# Substitutions in a nanobody against a Pam3 gp18 domain protein

The starting design was a 122-residue nanobody (VHH), modelled with its CDR2 lying along a strand and a neighbouring loop of the target, a cyanophage baseplate Pam3 plug gp18 domain-containing protein from Bacillales. All structures and binding outcomes here were computed, and none was measured in an assay.

Target sequence: MTEEYIDIDKNEIPYSFEIELAGEVFEFEVNYNQAHDFFTLDLFKNGGALVVGEKLILNRPLFRNRIDIQLPKVQIIPLDRANSATRITYENLNETVFLYVGEPDE

Starting nanobody: QVQLQESGGGLVQPGGSLRLSCAASGYDFSDYPMNWVRQAPGEGREWVSGIKGSLKMLYYADSVKGRFTIARDNVKNTLYLLMDSLKSDDTAVYYCARGEHPRSNVDEFDYWGQGTQVTVSS

Folding the sequences together gives this model.
Amino acid sequence: MTEEYIDIDKNEIPYSFEIELAGEVFEFEVNYNQAHDFFTLDLFKNGGALVVGEKLILNRPLFRNRIDIQLPKVQIIPLDRANSATRITYENLNETVFLYVGEPDE
Amino acid sequence: QVQLQESGGGLVQPGGSLRLSCAASGYDFSDYPMNWVRQAPGEGREWVSGIKGSLKMLYYADSVKGRFTIARDNVKNTLYLLMDSLKSDDTAVYYCARGEHPRSNVDEFDYWGQGTQVTVSS
Repeated sequence: MTEEYIDIDKNEIPYSFEIELAGEVFEFEVNYNQAHDFFTLDLFKNGGALVVGEKLILNRPLFRNRIDIQLPKVQIIPLDRANSATRITYENLNETVFLYVGEPDE
Repeated sequence: QVQLQESGGGLVQPGGSLRLSCAASGYDFSDYPMNWVRQAPGEGREWVSGIKGSLKMLYYADSVKGRFTIARDNVKNTLYLLMDSLKSDDTAVYYCARGEHPRSNVDEFDYWGQGTQVTVSS
């Protein structure tokens, strides 16, 4: 309730979805690398790619250190609130590790 | 008791538009993902679009992407499908359905409406 997250359906990867973030519409494409057990997101706006291959890393905000005014004006970060994982795996994503969305860091 | 009731279907020419509605009752509408599924004569059911979560995650089959828009009004407990640029291939009975997340498995939807016919022909 107080924390919203992007609900990843890992059994359907690869797939795309649209989402409104801070009043703007974006498209994400979700991919999974089976050989190395990690997830990536591609980010699109208005049909154009803004970011390709953003790896989901535990405790690391997405799009950190990017200076592009078209990026979503929210913080998106994969976290394990139980503090039990050391990295994101296929097994723990959307089970104990969630891609939370919140106010941007200011 | 959960009830879903579609409306807004009809006969339209190629290139035309229709707006489908699905009135929901008997449950907390905003708490559940909602979907549109269609079935053409003699064919299986094809998932069309879904809407999920408080963040309004929107999902579309490739065949309708860019032409159809899903929406819902949690005050009126109504799901919508705005269909533009209709083609003959869109002819089908359209159902609204409640489920977790459909993308590939419509068999997991727990409640269905009766359907509304959309016919696209010249």

Residues are numbered sequentially along each chain, without an antibody numbering scheme. In the binder's CDR2, Leu55 nestled among target Glu4, Tyr5, Ile6, Ile19 and Val101, Met57 lay against target Ile6, Asp7, Phe17 and Ile19, and Tyr59 met target Tyr15 and Phe17. Around this largely hydrophobic centre, binder Lys52 formed a salt bridge with target Asp7, binder Ser54 hydrogen-bonded to target Glu4, and the backbone of binder Leu58 paired with that of target Glu18. From CDR3, Arg103 rested against target Glu12 and Tyr15.

All substitutions were in the binder. Each mutant was made from, and compared with, the best design up to that point, called the parent.

## Pro102Thr

Pro102Thr was predicted to boost binding, and this mutant became the parent. Neither proline nor threonine at this CDR3 position kept a lasting contact with the target, so direct contacts did not explain the gain. Removing the proline ring may have let the loop settle more favourably.

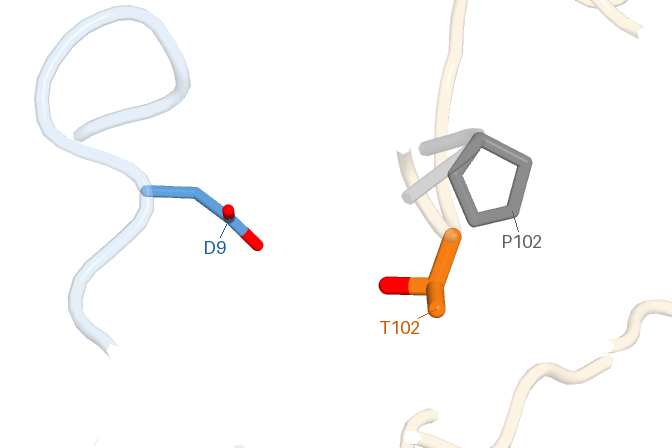
Pro102Thr shown with target Asp9, with the old side chain in gray, the new one in orange and the target in blue. Throughout, dashed lines are the polar contacts of just the one model drawn; some don't hold up in repeat predictions, and the text doesn't count them.

## Lys52Tyr and Ser54Tyr

Together, Lys52Tyr and Ser54Tyr were predicted to diminish binding sharply, and the parent was kept. In the parent, Lys52 formed salt bridges with target Asp7 and Asp9, while Ser54 hydrogen-bonded to target Glu4. The mutant could not be placed reliably on the target. Lost charge and added bulk beside this acidic loop were both plausible causes.

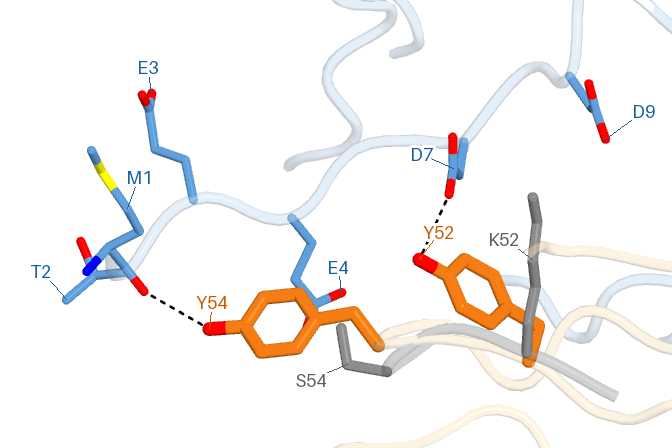
Lys52Tyr and Ser54Tyr with target residues including Glu4, Asp7 and Asp9.

## Ser54Phe and Ser104Asp

The mutant carrying Ser54Phe and Ser104Asp had diminished predicted binding and was set aside. Phe54 leaned against target Glu4 but could not supply the serine's hydrogen bond. In CDR3, Ser104 had hydrogen-bonded to target Glu12, whereas Asp104 brought a negative charge close to that carboxylate. Either the lost bonds or the repulsion could have been responsible.

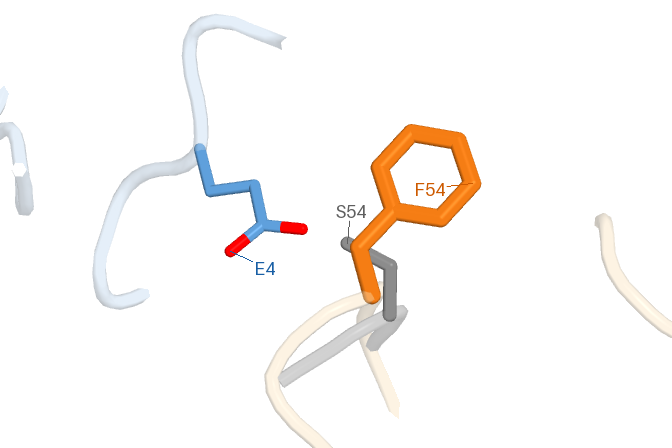
Ser54Phe shown with target Glu4.

## Ser54His

On its own, Ser54His was predicted to diminish binding, so serine stayed. The hydrogen bond to target Glu4 gave way to a glancing contact. Histidine can donate hydrogen bonds too, which suggested that the short reach of the serine hydroxyl suited this spot better than a ring did.

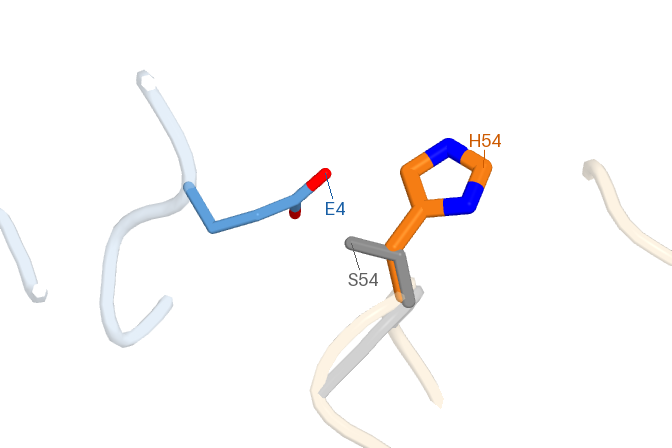
Close-up of Ser54His and target Glu4.

## Met57Phe and His101Ala

Predicted binding diminished greatly with Met57Phe and His101Ala, and neither was retained. Met57 had fitted against target Ile6, Asp7, Phe17 and Ile19, while His101 in CDR3 only grazed target Asp9. No dependable arrangement emerged for the mutant. A rigid ring may have fitted poorly where a flexible chain had been, although an effect of the alanine could not be excluded.

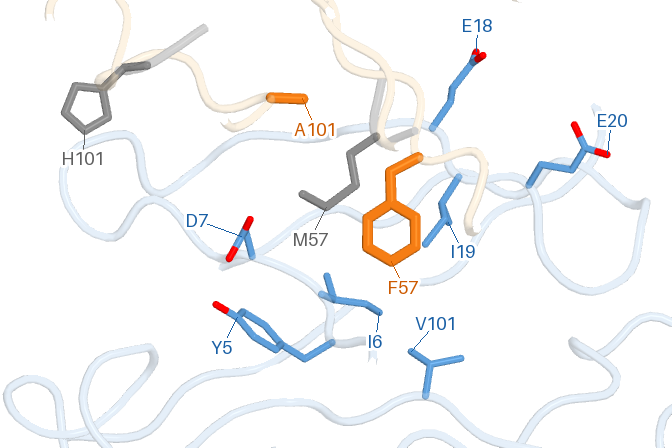
Met57Phe and His101Ala with target residues including Ile6, Asp7 and Ile19.

## Leu55Tyr

Leu55Tyr was predicted to diminish binding severely, leaving the parent unchanged. Leucine had sat among target Glu4, Tyr5, Ile6, Ile19 and Val101, and with tyrosine the position of the nanobody became uncertain. A longer, flat side chain ending in a hydroxyl probably matched this largely nonpolar site less well than compact, branched leucine.

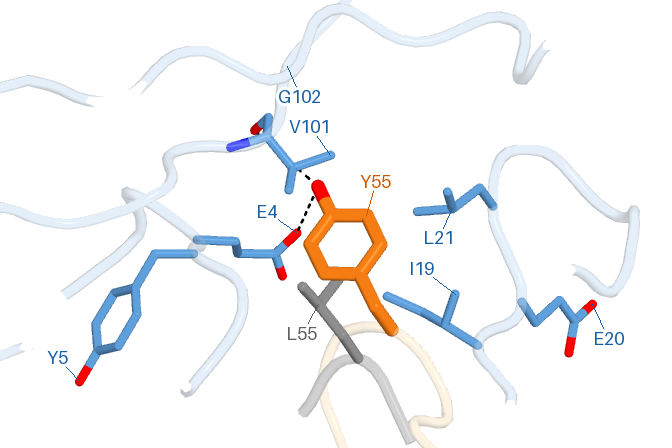
Leu55Tyr with target residues including Glu4, Tyr5, Ile19 and Val101.

## Leu58Asn

With Leu58Asn, predicted binding diminished, and the substitution was dropped. Both residues made the same backbone hydrogen bond with target Glu18, so that contact did not account for the difference. Asparagine generally favours an extended strand less than leucine does, which might have made the pairing more costly.

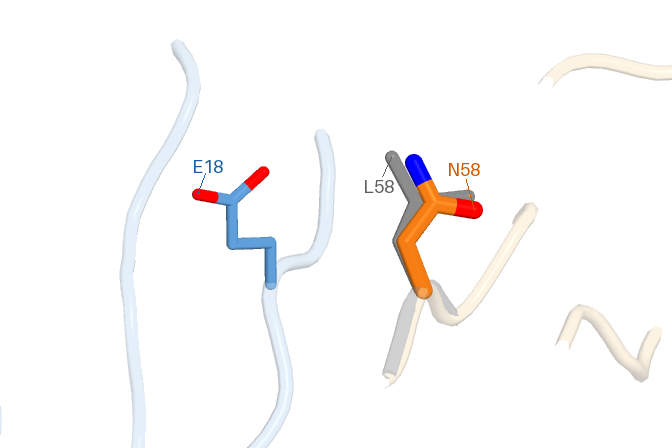
Leu58Asn shown with target Glu18.

## Lys52Tyr and Ser104Lys

Combining Lys52Tyr with Ser104Lys was predicted to diminish binding by a wide margin, and the parent stood. The substitutions removed the lysine that bridged to target Asp7 and Asp9 and the serine that bonded to target Glu12. The resulting complex was too uncertain for new contacts to be read. Both mutants containing Tyr52 had now fared very poorly, which cast suspicion on it without isolating it.

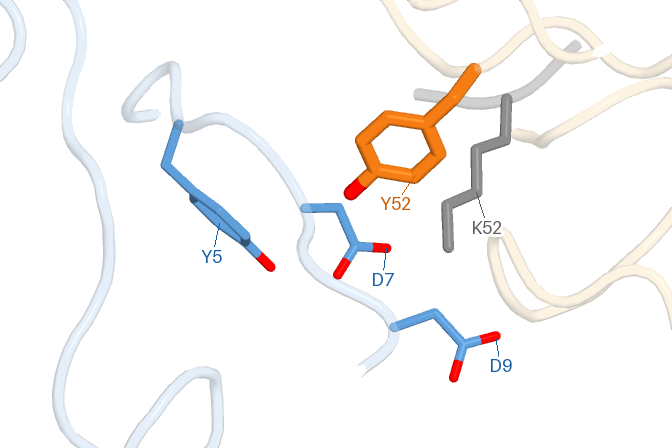
Lys52Tyr with target Tyr5, Asp7 and Asp9.

## Ser54Asn and Thr102Val

The pair Ser54Asn and Thr102Val was predicted to diminish binding and was not carried forward. Asn54 lay against target Glu4 without reproducing the serine's hydrogen bond. Val102 brushed target Asp9, where threonine had made no lasting contact, and binder Arg103 lost its contact with target Tyr15. The cost could have arisen in either binder loop.

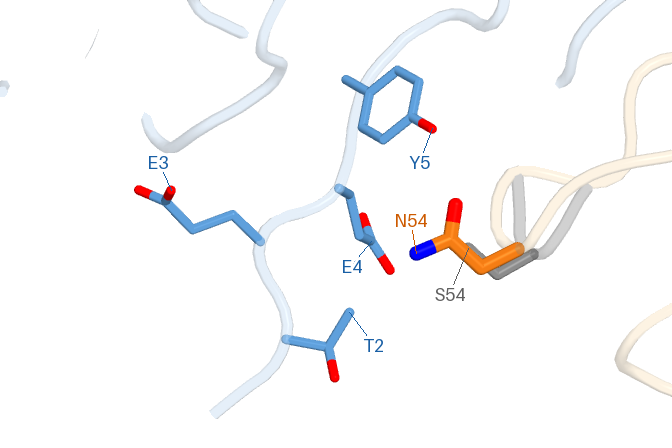
Ser54Asn with target Thr2, Glu3, Glu4 and Tyr5.

## Lys56Asn and Leu58Lys

Together, Lys56Asn and Leu58Lys were predicted to boost binding, making this mutant the new parent. Lys56 had lightly touched target Glu18 and Ile19, and Asn56 grazed only Glu18. Lys58 preserved the backbone hydrogen bond with target Glu18, while binder Met57 lost contact with target Ile19.

These contacts offered no clear reason for the gain. The pair in effect moved a positive charge along CDR2, perhaps to a better place against the acidic target, and lysine suits a strand better than the asparagine tried earlier at position 58. Neither substitution could be credited alone.

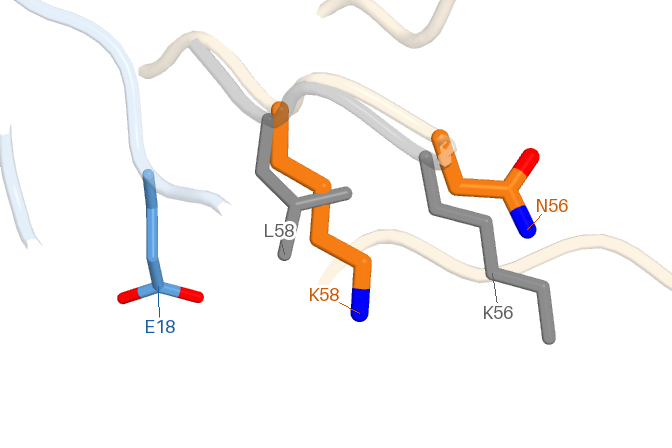
Leu58Lys and Lys56Asn shown with target Glu18.

## Ser54Asp and Arg103Leu

Ser54Asp with Arg103Leu was predicted to diminish binding steeply, and both were discarded. In this parent, Arg103 formed a salt bridge with target Glu12 and lay against target Tyr15, whereas Leu103 found no stable partner. Asp54, like Ser54 in this parent, only skimmed target Glu4, but it added negative charge near an acidic loop. Elsewhere, binder Met57 regained target Ile19, but binder Lys52 lost its bridge to target Asp9 and binder Leu55 lost contact with target Tyr5. Both substitutions made the binder more negative, which probably suited this surface poorly.

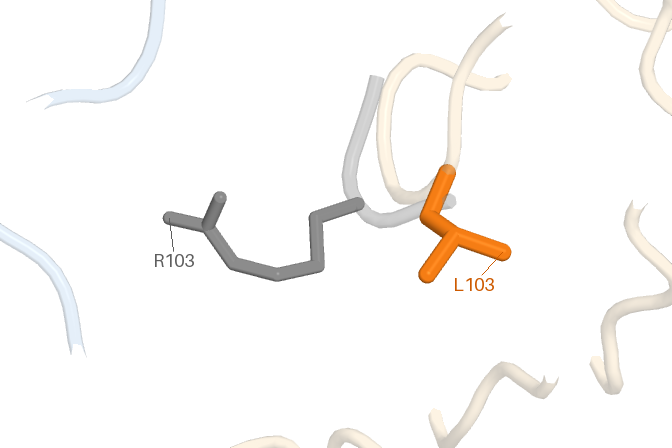
Arg103Leu, with the old binder laid onto the new pose and no target residue close enough to draw.

## Ser104Arg

Ser104Arg left predicted binding essentially unchanged, so the parent was retained. The serine's hydrogen bond to target Glu12 was replaced by a salt bridge and close contact with the same residue. The added attraction may have been offset by the cost of ordering a long side chain and stripping water from the charges.

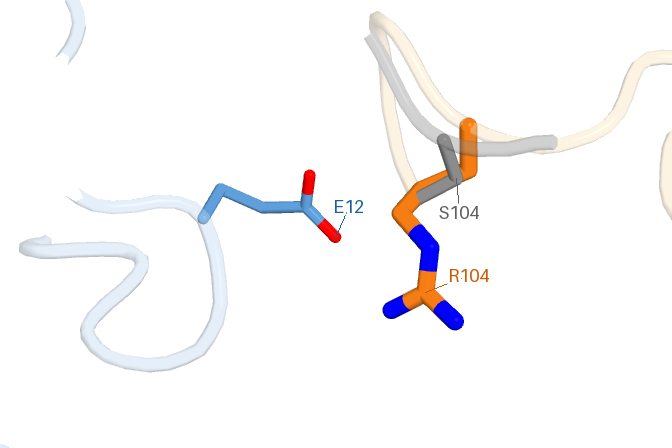
Close-up of Ser104Arg and target Glu12.

## Leu55Trp

Binding was predicted to diminish with Leu55Trp, and leucine remained. Tryptophan kept contact with target Glu4, Ile19 and Val101 and reached Leu21, but no longer packed against target Tyr5 and Ile6. It hydrogen-bonded to the backbone of target Tyr5, and its own backbone paired with that of target Glu20. Binder Met57 also regained target Ile19, and framework Lys65 bonded to target Ser16. The added contacts did not predict the outcome, and leucine's snug fit may have been worth more than all of them.

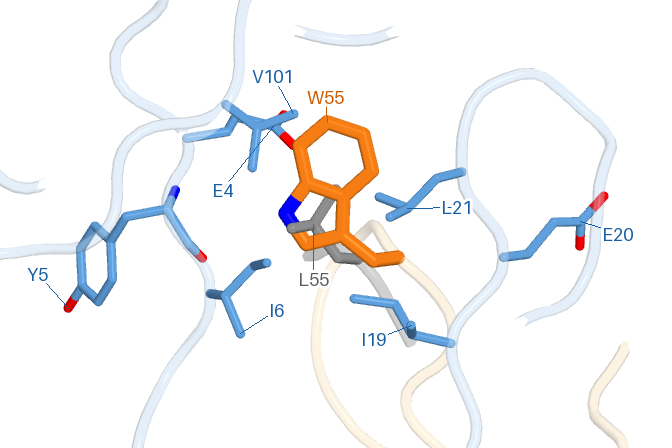
Leu55Trp with target residues including Tyr5, Ile6, Ile19, Glu20 and Leu21.

## Arg103Thr

Arg103Thr was predicted to diminish binding and was not adopted. Threonine hydrogen-bonded to target Glu12, but gave up the arginine's salt bridge there and its contact with target Tyr15. Binder Lys52 gained a hydrogen bond to the backbone of target Asp7, and binder Met57 regained target Ile19. These gains apparently fell short of replacing a side chain that supplied both charge and reach.

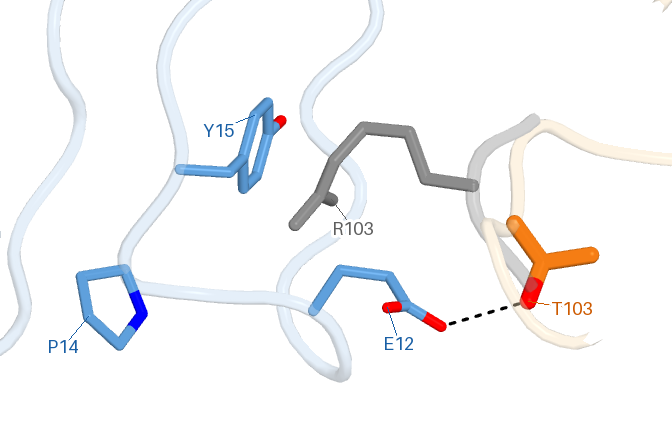
Arg103Thr with target Glu12, Pro14 and Tyr15.

## Lys52His and Ser54Met

The combination of Lys52His and Ser54Met was predicted to diminish binding drastically, and the parent stayed. Lys52 had bridged to target Asp7 and Asp9, while Ser54 made only a faint contact with target Glu4. The mutant gave no trustworthy binding pose. Histidine is shorter than lysine and mostly uncharged at neutral pH, so lost salt bridges were a likely cause, though the methionine may have contributed.

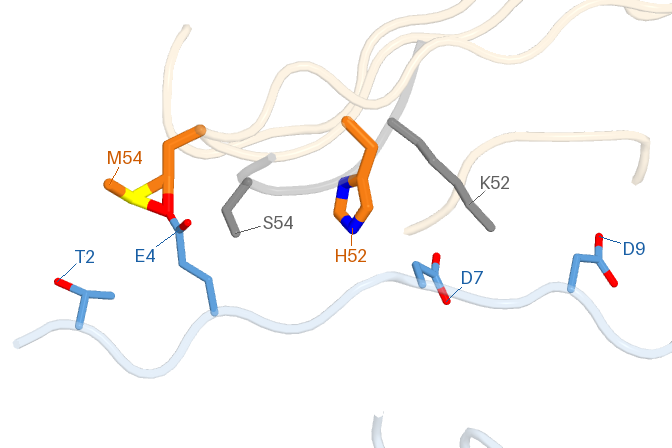
Lys52His and Ser54Met with target Thr2, Glu4, Asp7 and Asp9.

## Met57Gln and Ser104Arg

Met57Gln with Ser104Arg was predicted to boost binding, and both were kept. Gln57 retained methionine's contacts with target Ile6, Asp7 and Phe17, reached Ile19 and added a hydrogen bond to the Asp7 backbone. Arg104 again exchanged a hydrogen bond to target Glu12 for a salt bridge. Because Ser104Arg alone had made little difference to the same parent, the gain pointed to Gln57, by itself or in concert with the arginine. Glutamine resembles methionine in length and flexibility, so it probably filled the same space while offering an amide to the target backbone.

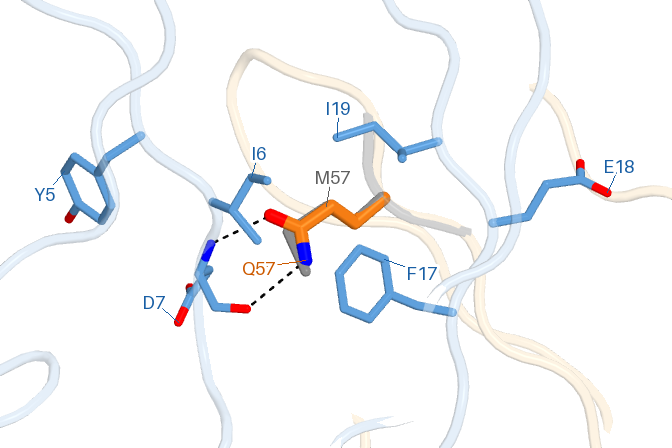
Met57Gln with target residues including Ile6, Asp7, Phe17 and Ile19.

## The final design

The best design overall carried Lys56Asn, Met57Gln, Leu58Lys, Pro102Thr and Ser104Arg. Together these were predicted to boost binding greatly over the start. Its interface was modelled with confidence and included a salt bridge from framework Lys65 to target Glu27.

Final nanobody: QVQLQESGGGLVQPGGSLRLSCAASGYDFSDYPMNWVRQAPGEGREWVSGIKGSLNQKYYADSVKGRFTIARDNVKNTLYLLMDSLKSDDTAVYYCARGEHTRRNVDEFDYWGQGTQVTVSS

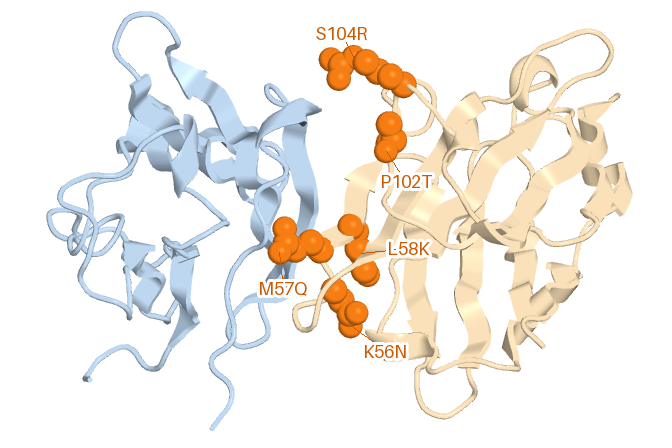
The whole final complex, with the target in pale blue, the binder in pale orange and the side chains that differ from the start as orange spheres.

## What this target wants from a binder

The predictions favoured a closely fitted CDR2 flanked by positive charge. At the centre, they preferred compact Leu55 against target Ile6, Ile19 and Val101, and flexible Gln57, which could both pack and bond to the target backbone. Binder position 58 paired with the backbone of target Glu18 and seemed to need a strand-compatible residue. Binder Tyr59 covered target Tyr15 and Phe17 but was never varied.

At the edges, the favoured binder residues were Lys52 for target Asp7 and Asp9, Arg103 for target Glu12 and Tyr15, and small Ser54 near target Glu4. Position 104 accepted serine or arginine, and threonine was preferred to proline at 102. The predictions argued against aromatic residues at 55, histidine at 54, asparagine at 58 and loss of Arg103. On the less direct evidence of paired substitutions, they also disfavoured replacing Lys52, other larger residues at 54, phenylalanine at 57 and acidic side chains facing the target's carboxylates.